# Side chain by side chain: a minibinder against papillomavirus E6

The starting design is a 93-residue minibinder with no convincingly predicted way of sitting on its target, protein E6 of bovine papillomavirus type 1. All structures and binding outcomes here are computed, not measured.

Target: MDLKPFARTNPFSGLDCLWCREPLTEVDAFRCMVKDFHVVIREGCRYGACTICLENCLATERRLWQGVPVTGEEAELLHGKTLDRLCIRCCYCGGKLTKNEKHRHVLFNEPFCKTRANIIRGRCYDCCRHGSRSKYP

Starting binder: HLSPEERRREAIMKRAAKLALKKAKELFGGKSIEYVIVRLSLSGEVAPVTFAIGDKFLTFGYDPDGNFQHVENNHAALSEDPEKLNPVYVPKN

Predicted complex (target, then binder):
């Protein structure tokens, strides 16, 4: 029971995973909320993403669409938005990168990756250690 | 080293995967089709099989008896584009 009167309502609590249709654990639901995922609606049912399926889909994306390195400027030109306004998600966890996380790429000359359908990926602070050293020093 | 229930679930998912691949080729045969490994689960009436087809993740739903139910665009949880939240619709046969 949540006893804190100002605890944030979690829109993912009690939802099923979009991919495997299993109920989200409380940890999965929390992760969806803090990673700023979208609630997906299909035939009146609401869905989130469990960690296992999400990470498998992102790993598949990295394998099949290994990505072309792009600069922040190239990403801006591709999408017609400034980097600050461009939504970029982490290629490992799917979390939306903050402004500072996006600017870290620029400041440290770490490229973003253009994957499928002109989707741009980067690395969040928590996931910076997952890349290859030759590709992500 | 699977339990009997796990073996049943595995058989249902393997059958659904074969049927879904055939359906995917029928509907999208001009595009590359790659099976996406998701966790093995069958908790409801639908056995979901997800492929990467073209630039989308598409999930084909089959019931445990092998009947086709639907195709859904499951890219949406990670989408930055609200237009891509809409399902890819294929009428149920």
């Amino acid at each position: 029971m949540d006893l804190k009167p100002f605890a944030r309502t979690n829109p993912f609590s009690g939802l099923d995973c979009l991919w495997c249709r299993e109920p989200l654990t409380e940890v999965d639901a929390f992760r969806c909320m803090v990673k700023d995922f979208h609630v997906v609606i299909r035939e009146g049912c609401r869905y989130g993403a469990c960690t296992i399926c999400l990470e498998n889909c992102l790993a598949t994306e990295r394998r099949l669409w290994q990505g072309v390195p792009v600069t922040g400027e190239e990403a801006e030109l591709l999408h017609g938005k400034t980097l600050d306004r461009l939504c970029i998600r982490c290629c490992y966890c799917g979390g939306k990168l903050t402004k500072n996380e996006k600017h870290r790429h620029v400041l440290f000359n770490e490229p973003f990756c253009k994957t499928r359908a002109n989707i741009i990926r980067g690395r969040c602070y928590d996931c910076c250690r997952h890349g290859s050293r030759s590709k992500y020093p | 080293h699977l339990s009997p229930e796990e073996r049943r679930r595995e058989a249902i998912m393997k059958r659904a995967a074969k049927l879904a691949l055939k359906k995917a080729k029928e509907l999208f045969g001009g595009k590359s089709i790659e099976y996406v490994i998701v966790r093995l689960s069958l908790s409801g009436e639908v056995a979901p099989v997800t492929f990467a087809i073209g630039d989308k993740f598409l999930t084909f739903g089959y019931d445990p008896d092998g009947n086709f139910q639907h195709v859904e665009n499951n890219h949406a949880a990670l989408s930055e584009d609200p237009e891509k939240l809409n399902p890819v619709y294929v009428p149920k046969n």

Each trial makes substitutions in the parent sequence, the best design so far, and is compared with it.

## V38T/L42W

Is V38T/L42W favourable for binding? Favourable, by prediction, and it becomes the parent sequence.

The binder now takes a defined position. Its Thr38, in the first strand, rests against target Trp19 and Cys53, while its loop residue Trp42 grazes target Cys20 and Glu22. Either substitution, or both, could be responsible.

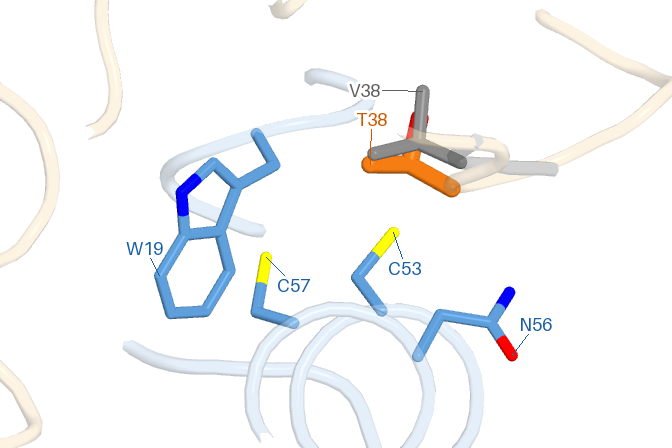
V38T beside target Trp19 and Cys53, with the old side chain gray, the new one orange and target residues blue. Throughout, dashed lines are the polar contacts of just the one model drawn; the description keeps to bonds found in a majority of the models.

## H70A/N74P

Is H70A/N74P an upgrade? No, a large predicted downgrade.

The binder's Asn74 lay against target Leu18 and Trp19, hydrogen-bonding to target Arg42 and, through its backbone, to Trp19. Binder His70 brushed target Arg21. The variant has no reliable placement. Proline lacks both a backbone NH and a polar side chain, which may matter, though the alanine could share the blame.

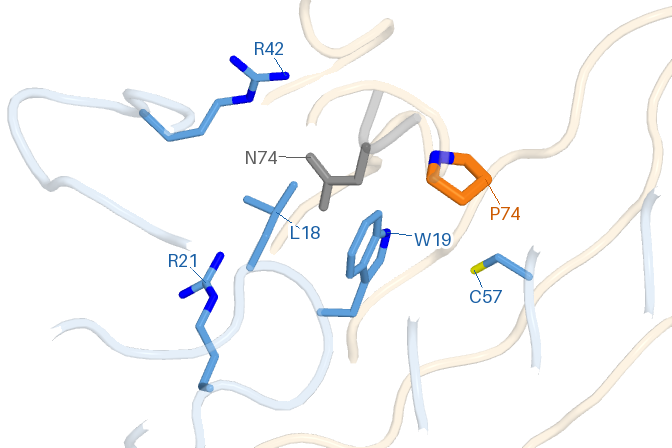
N74P with target Leu18, Trp19 and Arg42.

## F57W/L78D

Does F57W/L78D push affinity up or down? Far down, the prediction says.

Binder Phe57, in the third strand, met target Cys57, Thr60, Glu61 and Trp65, and binder Leu78 met the target's helical Leu54 and Leu58. The variant no longer docks convincingly. Tryptophan may be too bulky, or aspartate too polar beside those leucines.

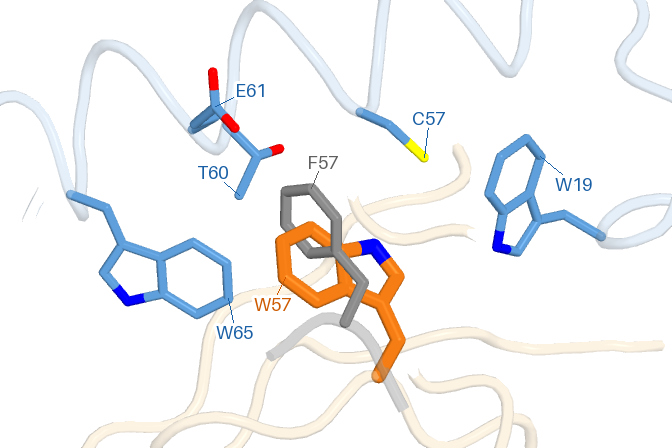
F57W with target Cys57, Thr60, Glu61 and Trp65.

## R39K/V88D

Does R39K/V88D deserve priority when choosing binders to make? Not particularly; predicted binding is about the same, and the parent sequence stays.

Binder Lys39 keeps arginine's charge and its contacts with target Cys20, Glu22 and Ile52, trading Cys53 for Cys50. Binder Asp88 leans on target Ile41, where valine skimmed Arg42 and Glu43.

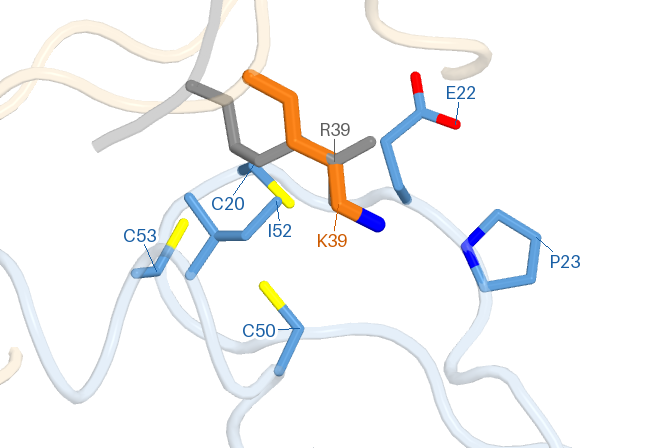
R39K with target Cys20, Glu22, Cys50 and Ile52.

## V36S/A52Y

Does V36S/A52Y make a better or a worse binder? A much worse one, as modelled.

Binder Val36 sat on target Cys57 and Thr60, and binder Ala52 on target Trp65. No dependable pose remains. Serine may give up useful nonpolar contact, while tyrosine may not fit where a methyl group did.

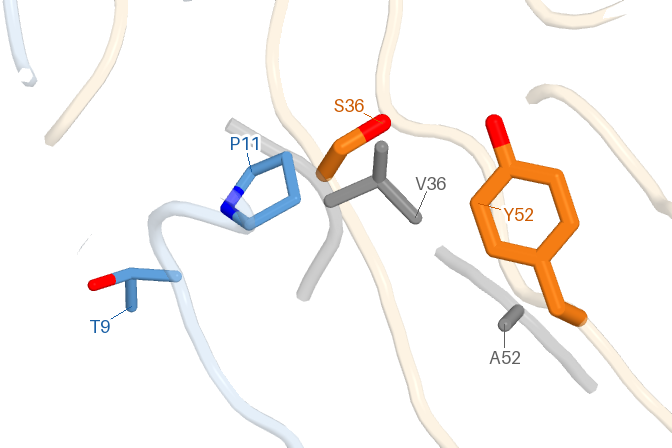
V36S/A52Y, with the old binder laid onto the new pose, near target Thr9 and Pro11.

## N73Q/P82M

Does N73Q/P82M weaken the interaction? Yes, it is predicted to.

The backbone of binder Asn73 hydrogen-bonded to target Arg42, and binder Pro82 touched target His38. Afterwards the binder's position is uncertain. Losing proline's rigidity might loosen the loop, but the two effects cannot be separated.

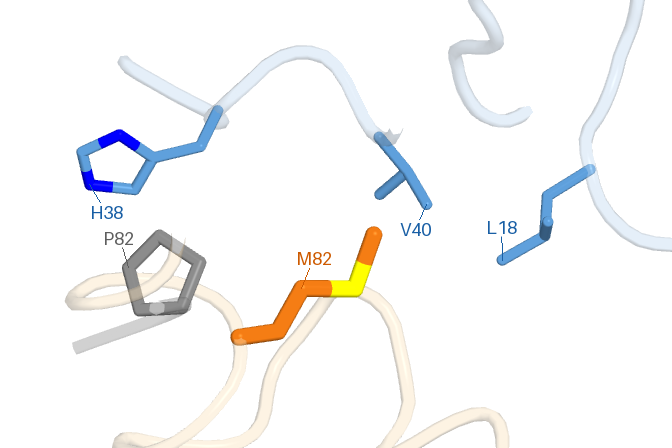
P82M with target Leu18, His38 and Val40.

## L78E

Is L78E favourable or unfavourable? Neither; it looks neutral in the prediction and is not kept.

Binder residue 78 leaves target Leu54 and Leu58 for salt bridges with Arg116 and Arg121 and a backbone hydrogen bond to Arg89. Those gains may be offset by the lost hydrophobic contact and the nearby negative charge of target Glu61.

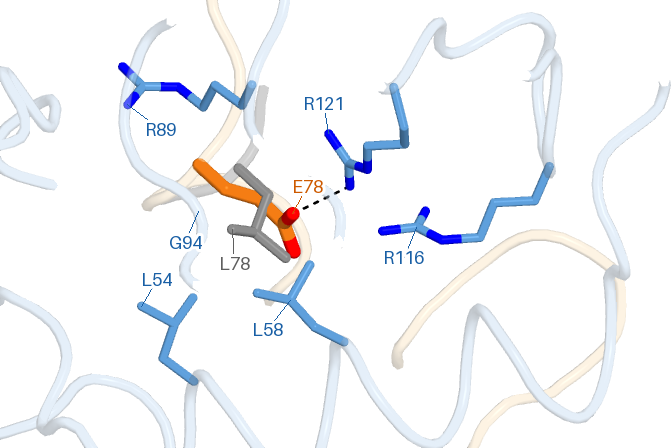
L78E with target Leu54, Leu58, Arg116 and Arg121.

## F57L/H75E

Is F57L/H75E an upgrade? Yes, a large computed upgrade, and both substitutions join the parent sequence.

Binder His75 hydrogen-bonded to target Glu61. Glu75 instead forms salt bridges with target Arg116 and Arg121 and rests on Ile119, which plausibly outweighs repulsion from Glu61. The binder's smaller Leu57 retains target Thr60, Glu61 and Trp65 but loses Cys57. Charge pairing is an attractive explanation, although neither substitution is tested alone.

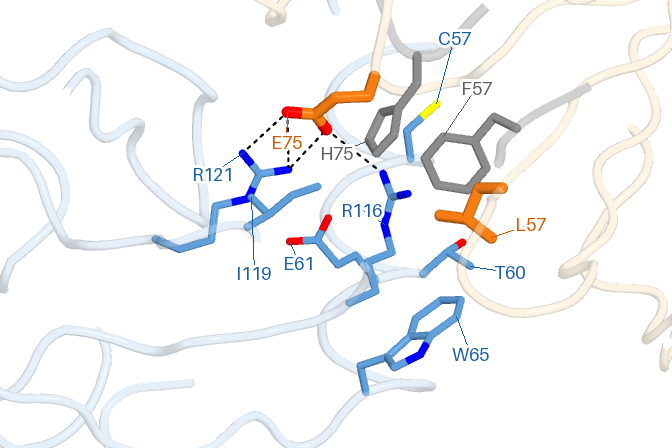
F57L/H75E with target Glu61, Trp65, Arg116 and Arg121.

## S41K/L78Y

Does S41K/L78Y move affinity up or down? Neither direction, as modelled, so the parent sequence stands.

Binder Lys41 replaces serine's hydrogen bond to target Glu22 with a salt bridge. Binder Tyr78 keeps leucine's contacts with target Phe37, Leu54 and Arg89, adding Leu58 and a hydrogen bond to Glu61. Meanwhile binder Trp42 and Ser43 lose backbone hydrogen bonds to target Glu22, perhaps cancelling the gains.

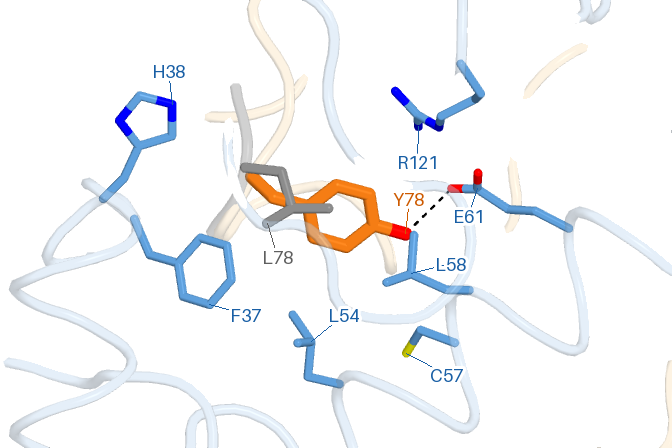
L78Y with target Phe37, Leu54, Leu58 and Glu61.

## R39W/E80H

Should R39W/E80H be prioritized? No; predicted binding falls sharply.

Binder Arg39 touched target Ile52, whereas Trp39 lies on the helix at Cys53, Asn56 and Cys57. Binder residue 80 meets target Cys87 either way. Hydrogen bonds from binder Ser41 and Trp42 to target Glu22 disappear, suggesting that the large ring displaces the first strand.

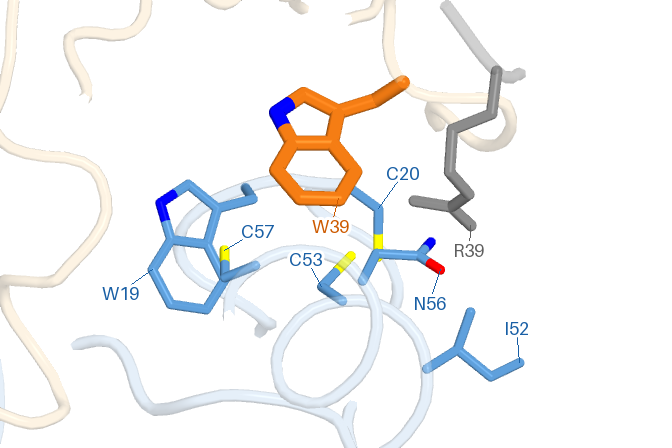
R39W with target Ile52, Cys53, Asn56 and Cys57.

## G54Y/P82I

Is the binder better or worse with G54Y/P82I? Worse, by prediction.

Binder residue 54 only skims target Trp65 before and after, and binder residue 82 has no consistent partner in either design. These local contacts do not explain the drop. Replacing glycine and proline might alter the loops' shapes.

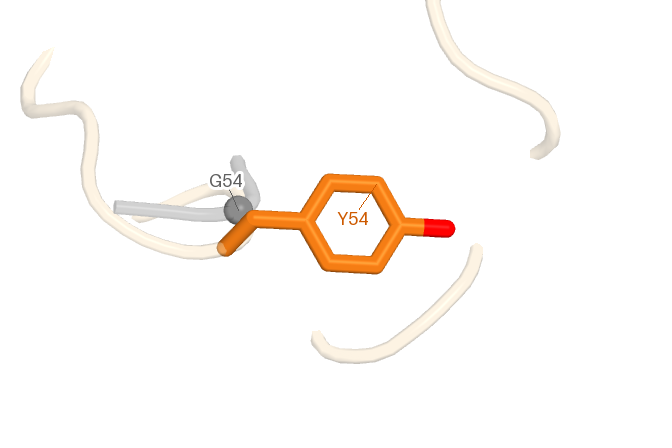
G54Y, with no target residue close enough to be drawn.

## G44Y/H70L

Does G44Y/H70L weaken the interaction? Yes, the modelled interaction weakens greatly.

Binder Leu70 still touches target Arg21 but cannot make histidine's hydrogen bond to the backbone of target Trp19. Binder Tyr44 also meets Arg21, where glycine grazed target Glu22. Both trials replacing His70 fare badly, hinting that its polar ring matters, though each includes another substitution.

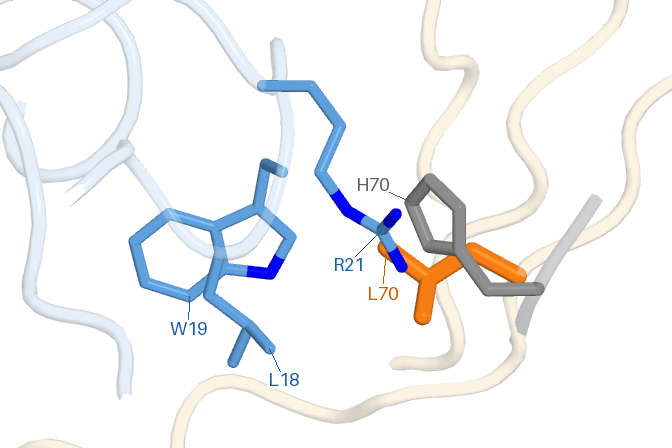
H70L with target Leu18, Trp19 and Arg21.

## P48M

Is P48M favourable for binding? Strongly favourable, by prediction, and it is carried into the parent sequence.

In the binder's second strand, proline touched target Cys20; methionine reaches Trp19 as well. Its flexible, nonpolar side chain probably suits that aromatic ring, and removing proline may also make the strand more regular. Here a single substitution earns the credit.

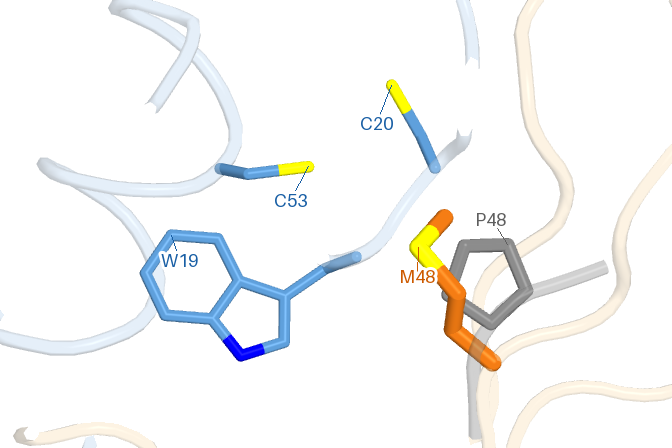
P48M with target Trp19, Cys20 and Cys53.

## D55M

Is D55M an upgrade? No, a steep computed downgrade.

Binder Asp55 rested on target Ala117 and made a backbone hydrogen bond to Arg116. Methionine merely lies against Arg116, and more distant hydrogen bonds to target Glu22 vanish too. A short, acidic residue may better hold this loop beside the positive arginine.

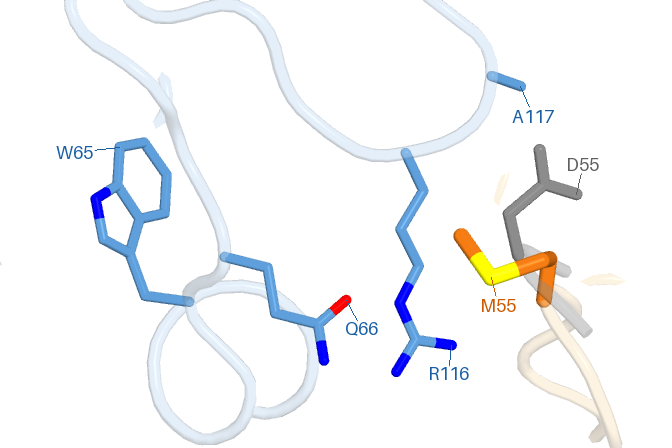
D55M with target Trp65, Arg116 and Ala117.

## L78E alongside Glu75

Does L78E push affinity up or down in the current parent sequence? Down, according to the prediction.

Binder Glu78 keeps target Phe37 and the backbone hydrogen bond to Arg89, but loses leucine's packing against Leu54, Arg89 and Gly94. It gains a salt bridge to target Arg121 as binder Glu75 loses its own to that residue. The two glutamates may compete, which would explain why L78E was neutral alongside His75.

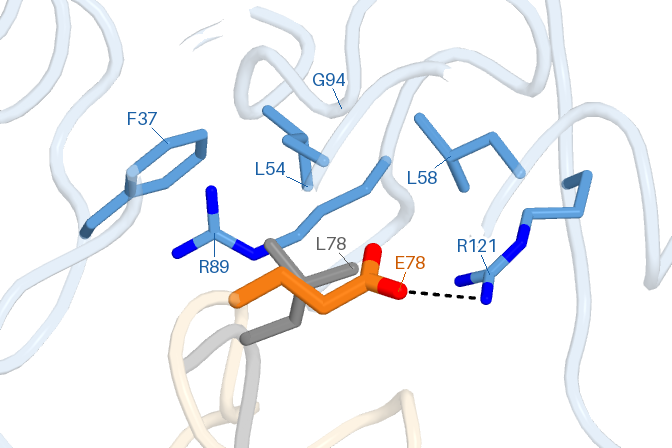
L78E with target Phe37, Leu54, Arg89 and Arg121.

## What E6 wants from a binder

The best design carries V38T/L42W/P48M/F57L/H75E. It is predicted to bind far better than the start, with a confidently modelled interface.

Final binder: HLSPEERRREAIMKRAAKLALKKAKELFGGKSIEYVITRLSWSGEVAMVTFAIGDKLLTFGYDPDGNFQHVENNEAALSEDPEKLNPVYVPKN

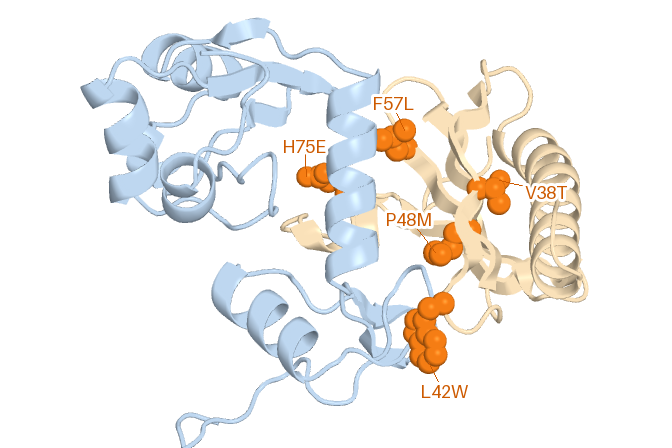
The final complex, with the target pale blue, the binder pale orange and side chains that differ from the start as orange spheres.

The predictions favor medium-sized nonpolar side chains at the packing sites: binder Met48 on target Trp19 and Cys20, binder Leu57 by target Trp65, and binder Val36 on target Leu64. Binder Leu78 suits target Phe37 and Leu54, where tyrosine also appears tolerated.

They also favor acidic residues facing the target's positive charges. Binder Glu75 pairs with target Arg116 and Arg121, with binder Asp55 also beside Arg116. Binder Glu72 and Glu83, neither varied here, pair with target Arg42, and binder Glu80 with target Lys96. Hydrogen bonds complete the interface, from binder Ser41 and Ser43 to target Glu22 and from binder His70 to the target's Trp19 backbone.

On the binder, the predictions argue against methionine at 55 and a second glutamate at 78 alongside Glu75. Less certainly, because the evidence comes from paired substitutions, they discourage bulkier aromatics at 39, 44, 52, 54 and 57, serine at 36, proline at 74, and replacing His70 or Pro82.